# Side-chain replacements in a minibinder against a polar amino acid-binding protein

A loop valine, lying against two binder helices in the starting model, marked the site on the target, a polar amino acid transport system substrate-binding protein from Pseudomonadota. The site also presented aromatic rings, threonines and acidic side chains to the 71-residue binder. All structures and outcomes described here were computed predictions, and none was measured in the laboratory.

Target sequence: MKLKSFLAGAALLTIAATQPASAETLNVGSTPTGVPFTFLDVSTNSIQGMMVDLIQAAGKEAGFEVNVQPVDFASLIPSLTSGRIDIISAAMLITDTRKEVINFSDPVMPYGEGIVVAADDNTKISSSFEELAGEVIGVQQGTVYLENLQAAGGFGEVRVYDSLADILSEVNRGRIKAGMGDKPIMAYQLSQGNYPNAKFANYESQYVGSVGLGVRKEDTELLERLNTALSRLKEKGVIDELAAKWGLQ

Starting binder sequence: SIFDRVEELIRAGNFEEAQKLLRPLQLKYSNSGSGFSPEYFAKVSPEYREAHRRLLELLFLYVEKRKEADA

The two are predicted to dock like this:
């Protein structure tokens, strides 16, 4: 008895078994105003940044496509828990409070403070800030750094500014001795060449956190896939390459 | 205000000049300090919050008007 119809059926099953699974598409929430991590780039008319490149690379490594959509920072966690997005990829710090609500990937990169000083100032600044005794240090209003510097004491003035750009401008002009702020953001702004007379001081960050990818607590398989992908990207040097591309070093 | 000037340029279809003004505003007013959190953002100056809000509006207006002009 000839099994031509049976072999055709087996061939159809074999073809279905050998086809790659349809690439799933996961929805990614990214802030439109988080330069250079995630932002709406007017020149390309698209959301761009280090964390957009990262989640695209992680998706490629893990075998999923991404749909990256702009989501205001305050809406990221609610959008994740409601299922509107599957992954948060933004400059979101891993914190215990956020871990009560969502899970995070392994750390993508450290996120801490830096101190900027005049380009010709090679003073090593210790954790006590004693090298800045009696000096003016700039800090942004409403930051944890303002509270930390006020508690440390010993400065001539802790001068409050509205933005990191104002702090960098004042250091660049020589109007203040130093400024403190988020190191990755200041690194990016310095890399743009607008502050040639300012640089990072020799200073070791004290208030270091980490950026991570956010997922729902129940999505434990997705979390494992992301962590495996991140591990492989780190081994290939991709994280370091992306940090360099976006001026985050 | 600089934001009103950028809006005028966008609505007039002068996207190249609008982009030149938007880029430094994005650097200055996107997000700031202590990582991008609602708790931190509530504590920045009212002037910074308003500038950030205006920037967000203008970014989306630019994208919308650019798409209309390219169509």
């Amino acid at each position: 008895m000839k099994l031509k119809s049976f072999l055709a059926g087996a061939a159809l099953l074999t073809i279905a078994a050998t086809q790659p699974a349809s690439a799933e598409t996961l929805n990614v929430g990214s802030t439109p105003t988080g330069v250079p991590f995630t932002f709406l780039d007017v020149s390309t008319n698209s959301i761009q940044g280090m964390m957009v490149d990262l989640i695209q690379a992680a998706g490629k490594e893990a075998g999923f496509e991404v749909n990256v959509q702009p989501v205001d920072f305050a809406s990221l966690i609610p959008s994740l828990t409601s299922g509107r997005i599957d992954i948060i990829s933004a400059a979101m710090l891993i914190t215990d409070t956020r871990k009560e609500v969502i899970n995070f990937s392994d750390p993508v990169m450290p996120y801490g403070e830096g101190i900027v000083v005049a380009a010709d100032d090679n003073t090593k600044i210790s954790s006590s800030f004693e090298e800045l005794a009696g000096e003016v240090i700039g800090v942004q209003q409403g930051t944890v750094y303002l509270e930390n510097l006020q508690a440390a004491g010993g400065f001539g003035e802790v001068r409050v500014y509205d933005s990191l750009a104002d702090i960098l401008s004042e250091v660049n002009r020589g109007r203040i001795k130093a400024g403190m702020g988020d190191k990755p953001i200041m690194a990016y702004q310095l890399s743009q060449g607008n502050y040639p007379n300012a640089k990072f001081a020799n200073y070791e960050s004290q208030y270091v956190g980490s950026v991570g990818l956010g997922v729902r607590k129940e999505d434990t398989e997705l979390l494992e896939r992301l962590n495996t992908a991140l591990s492989r990207l780190k081994e290939k040097g991709v994280i370091d390459e992306l940090a360099a591309k976006w001026g985050l070093q | 205000s600089i934001f009103d000037r950028v809006e005028e340029l966008i609505r007039a279809g002068n996207f190249e000049e609008a982009q030149k003004l938007l880029r430094p505003l994005q650097l200055k007013y996107s997000n700031s300090g202590s990582g991008f959190s609602p708790e931190y953002f509530a504590k920045v100056s009212p002037e910074y919050r308003e500038a950030h809000r205006r920037l967000l509006e203008l970014l989306f207006l630019y994208v919308e008007k650019r798409k209309e002009a390219d169509a």

Each variant was made from, and compared with, the reference, meaning the best design up to that point.

## 1. L22A

L22A, in binder helix 2, was predicted to be deleterious. Leu22 had only grazed target Val42, and alanine kept no steady target contact. Binder Asn31 also lost its backbone hydrogen bond with target Thr33, so the leucine may have mattered indirectly, by helping to position the helix and the following loop.

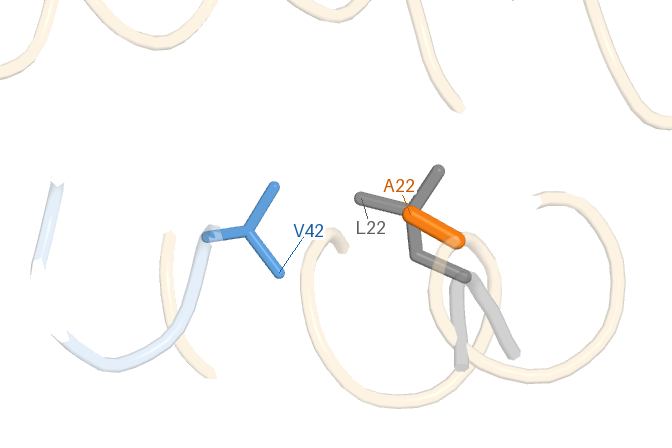
L22A beside target Val42, with the old side chain in gray, the new one in orange and the target in blue. Here and below, any dashes link polar atoms that lie close in one sampled model; the description keeps to bonds found in a majority of the models.

## 2. V44M

V44M, in the loop before binder helix 4, gave a predicted gain and was carried forward. Both side chains only brushed target Gln140, Gln141 and Gly142, so their own contacts did not explain the result. Neighboring binder Lys43 gained a salt bridge with target Glu147, possibly reflecting a shift in the loop.

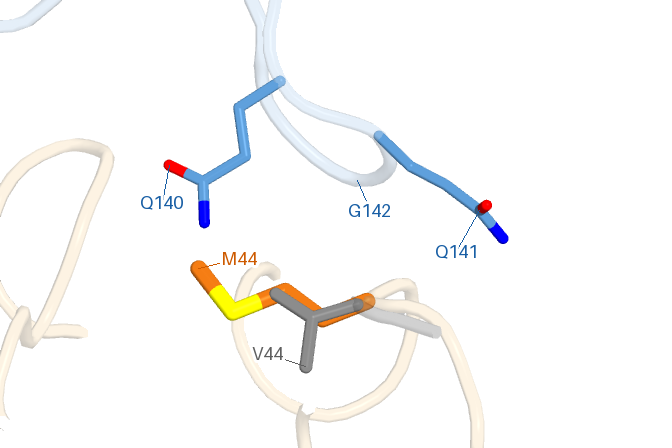
V44M with target Gln140, Gln141 and Gly142.

## 3. V63S

In helix 4, V63S was predicted to be beneficial and joined the reference. Serine kept valine's contact with target Leu40 and added a backbone hydrogen bond to target Asn45. Binder Leu22 settled against target Val42 and binder Arg66 bonded to that valine's backbone, although binder Lys43 left target Gly142. The smaller residue may have let the helix sit more snugly.

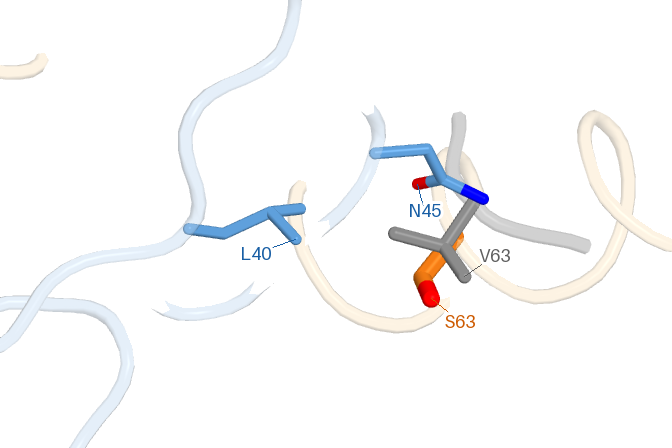
V63S with target Leu40 and Asn45.

## 4. S30P

A predicted gain followed S30P, in the loop after helix 2, and this variant became the reference. Serine had touched target Thr33 and hydrogen-bonded to its backbone, whereas proline only skimmed target Thr33 and Ile185. Binder Arg23 and Lys43 gained contacts with target Val42 and Gly142, respectively, while binder Lys28 and Ser63 lost theirs with target Ser163 and Leu40. Proline restricts the backbone and may have held the loop in a favorable shape.

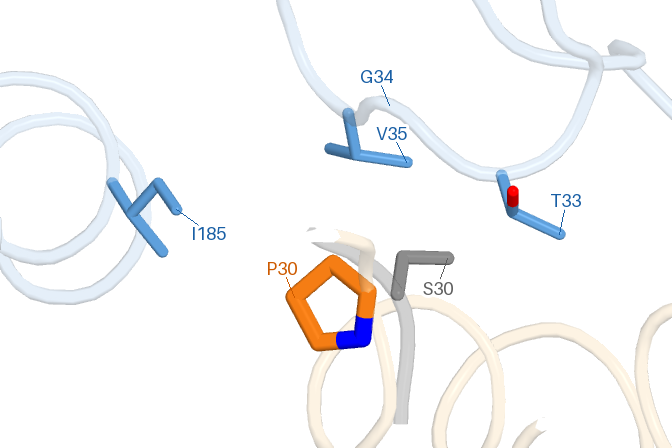
S30P with target Thr33, Gly34, Val35 and Ile185.

## 5. R66L

R66L, late in helix 4, produced a predicted loss. Leucine still touched target Asn45 but could not supply arginine's hydrogen bonds to the backbone of target Val42 and Ser43. Binder Arg23 also lost contact with Val42. This target loop appeared to favor a long hydrogen-bond donor, and Arg66 stayed.

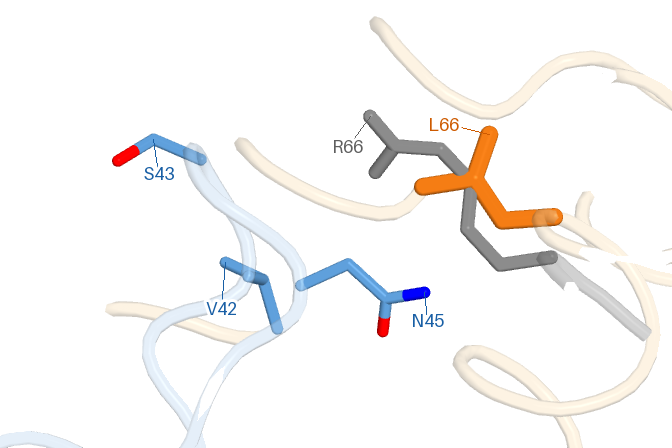
R66L with target Val42, Ser43 and Asn45.

## 6. Y40E

Y40E, in helix 3, was predicted to be neutral, leaving the reference unchanged. Tyrosine had lain against target Thr143, Val144 and Glu147 and hydrogen-bonded to the last, while glutamate scarcely reached target Gly142. The salt bridge from binder Lys43 to Glu147 also disappeared. The contacts did not explain why these losses were tolerated.

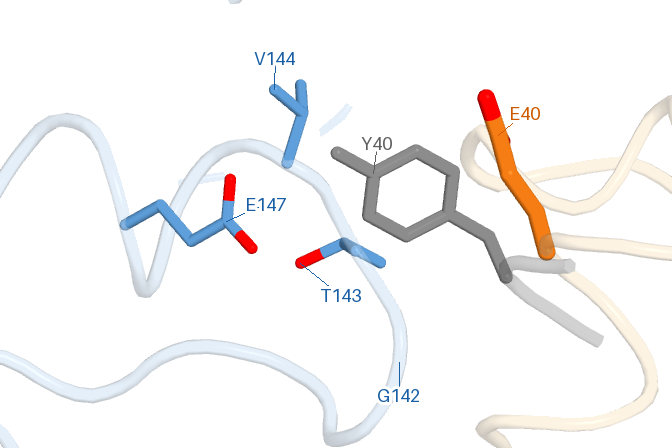
Y40E with target Gly142, Thr143, Val144 and Glu147.

## 7. M44K

The loop replacement M44K brought no predicted change and was not retained. Lysine hydrogen-bonded to the backbone of target Gln141 and Gly142, residues that methionine had only brushed. Binder Lys28 lost its salt bridge with target Asp166, and binder Lys43 its contact with Gly142, perhaps offsetting the new bonds.

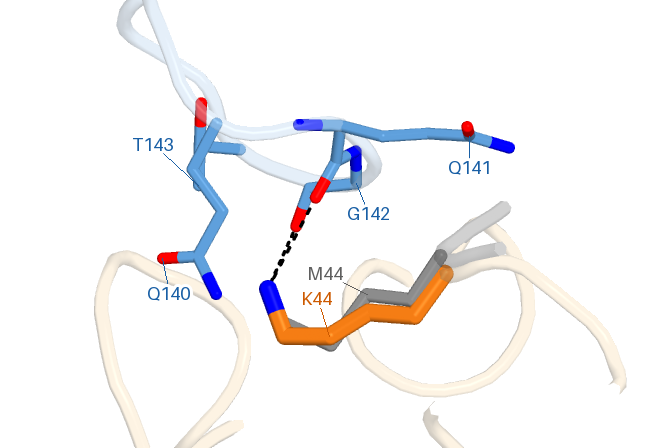
M44K with target Gln140 through Thr143.

## 8. L56R

In helix 4, L56R was neutral in the prediction, so leucine remained. Leu56 had rested on target Pro32, Thr33 and Asp72. Arginine kept only Asp72, forming a salt bridge, while binder Ser34 gained a hydrogen bond to the backbone of target Val144. Polar bonding apparently compensated for lost nonpolar contact.

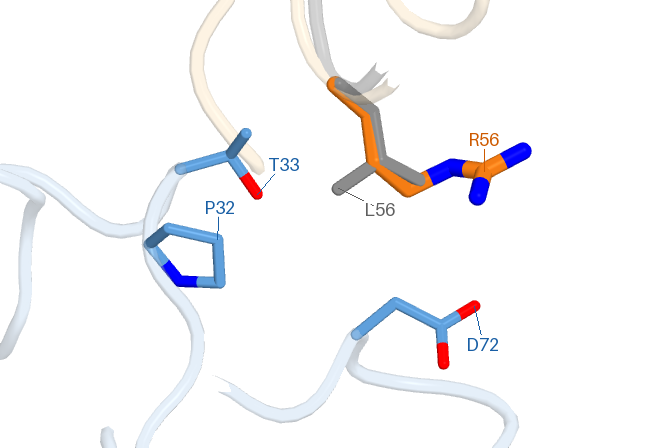
L56R with target Pro32, Thr33 and Asp72.

## 9. F36G

Neither gain nor loss was predicted for F36G, in the loop before helix 3, and it was not kept. The ring had nestled against target Phe73 and Ala91, whereas glycine hardly met target Phe73 and Arg98. Backbone hydrogen bonds appeared from binder Gly33 to Ala91 and from binder Ser34 to target Asp182, and binder Lys28 reached target Ser163. A more flexible loop may have made up for the ring.

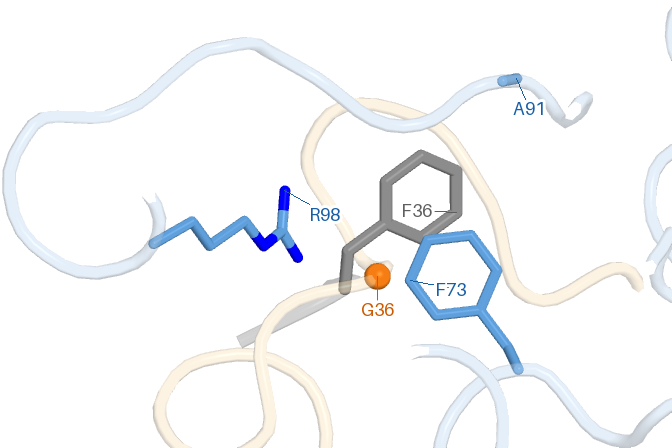
F36G with target Phe73, Ala91 and Arg98.

## 10. Q26I

Q26I, in helix 2, was predicted to be neutral, and glutamine stayed. Its hydrogen bond to the backbone of target Leu40 gave way to isoleucine's nonpolar contact with target Val35. Binder Arg23 bonded to target Ser43, and binder Lys28 and Pro30 met target Ser163 and Ile185, respectively, in what seemed an even exchange.

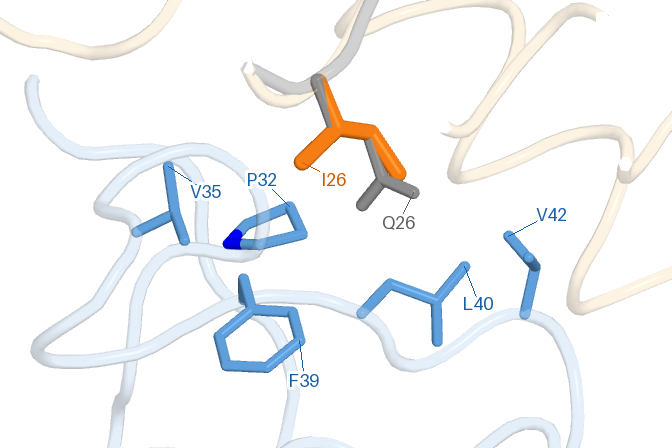
Q26I with target Pro32, Val35, Phe39, Leu40 and Val42.

## 11. K28S

K28S, near the end of helix 2, made no predicted difference and was not adopted. Serine gave up lysine's salt bridge with target Asp166 and only grazed target Ser163 and Ala165. Closer contacts of binder Pro30 with target Ile185 and binder Met44 with target Gly142 may have compensated.

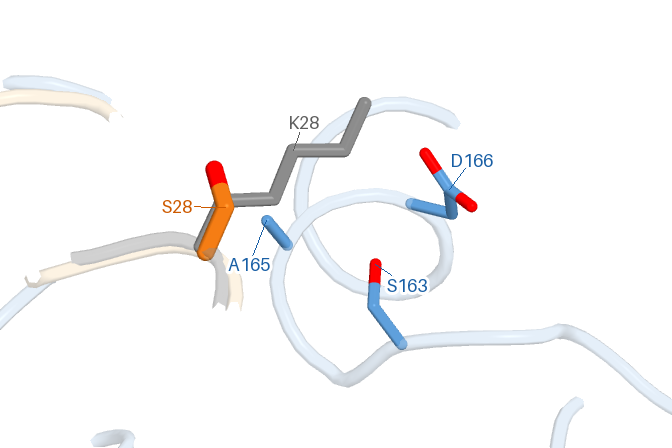
K28S with target Ser163, Ala165 and Asp166.

## 12. Q19H

Q19H, in helix 2, was predicted to be deleterious, so Gln19 remained. Glutamine had touched target Val42 and hydrogen-bonded to its backbone, while histidine leaned on target Val42 and Ser43 without that bond. Binder Arg23 lost its Val42 contact, and binder Arg66 its bond to the Ser43 backbone. The rigid ring probably matched this loop less well than the flexible amide.

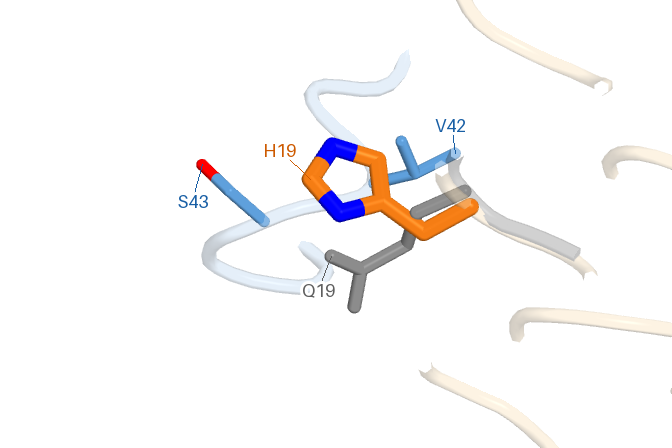
Q19H with target Val42 and Ser43.

## 13. M44F

The prediction for M44F was neutral, and the loop kept methionine. Phenylalanine turned glancing contact into firmer contact with target Gln140, Gly142 and Thr143, but binder Phe36 moved off target Ala91. Since methionine, lysine and phenylalanine fared alike, replacing the short, β-branched valine may have mattered more than any particular contact.

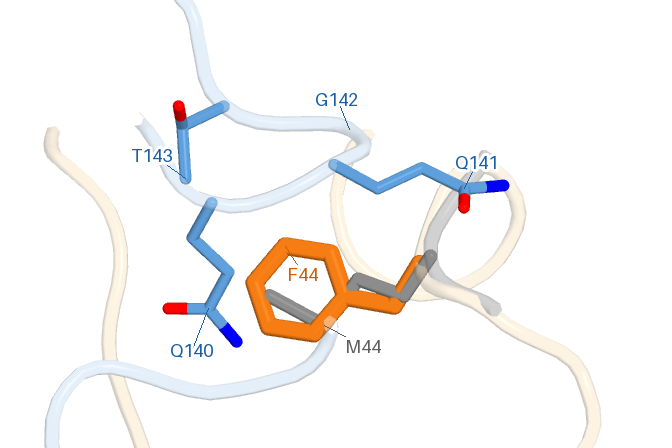
M44F with target Gln140 through Thr143.

## 14. Y40R

Y40R, in helix 3, yielded no predicted change and was not retained. Arginine preserved tyrosine's contacts with target Thr143 and Val144 and replaced its hydrogen bond to target Glu147 with a salt bridge. With glutamate also tolerated, this position appeared insensitive to charge.

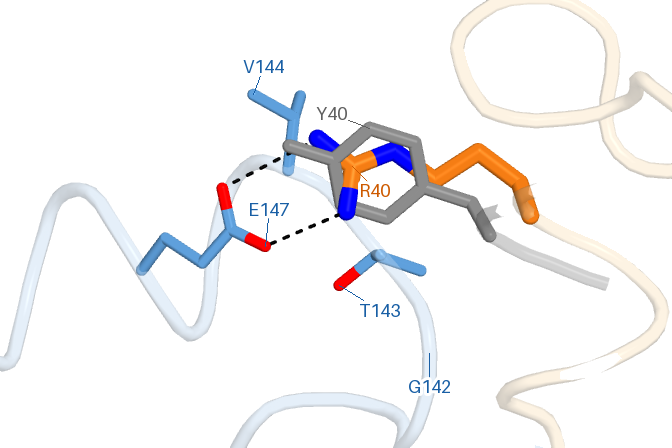
Y40R with target Gly142, Thr143, Val144 and Glu147.

## 15. K43Q

K43Q, also in helix 3, was predicted to be neutral, and lysine stayed. Lys43 had made a backbone hydrogen bond to target Gln141, touched target Gly142 and paired with target Glu147. Glutamine merely skimmed Gln141 and Gly142, suggesting that the salt bridge was dispensable.

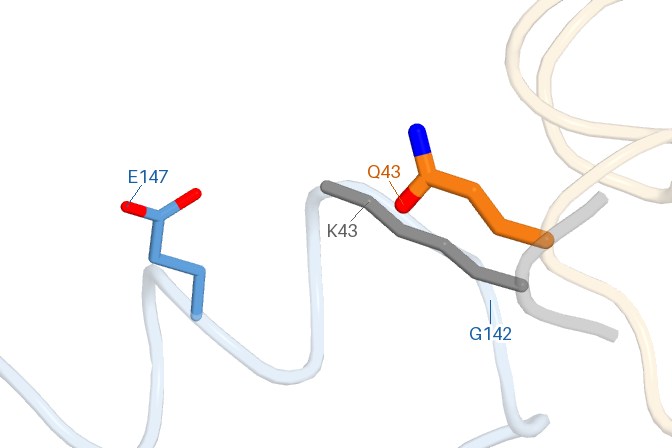
K43Q with target Gly142 and Glu147.

## Final design and target preferences

The best design carried S30P/V44M/V63S. It showed a large predicted gain over the start, and its interface was modelled with confidence.

Final binder sequence: SIFDRVEELIRAGNFEEAQKLLRPLQLKYPNSGSGFSPEYFAKMSPEYREAHRRLLELLFLYSEKRKEADA

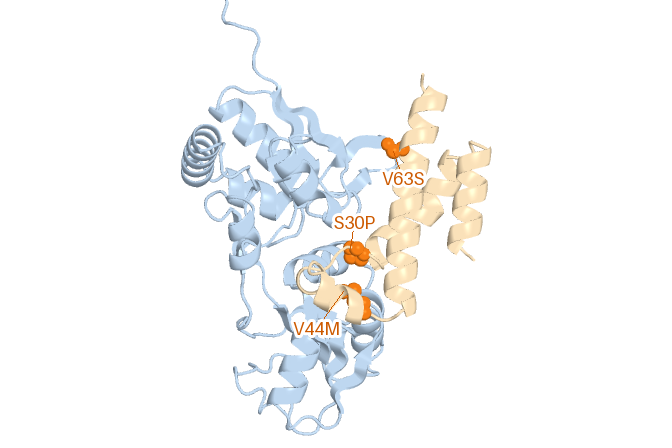
The final complex, with the target in pale blue, the binder in pale orange and the S30P/V44M/V63S side chains as orange spheres.

The predictions favored a binder that surrounded target Val42 and hydrogen-bonded to the backbone of its loop. Binder Gln19 and Arg66 supplied flexible donors there, and Leu22 supplied nonpolar bulk. Also favored were a small serine at binder position 63, proline at 30 and a side chain longer than valine at 44.

Binder positions 26, 28, 36, 40, 43 and 56 each tolerated different chemistry when changed singly, and new salt bridges to target Asp72 or Glu147 brought no predicted benefit. Other binder contacts, including Asn31, Leu59, Phe60 and Tyr62, were never varied, so their importance remained unknown. The changes the predictions argued against all lay beside target Val42: alanine at binder position 22, histidine at 19 and leucine at 66.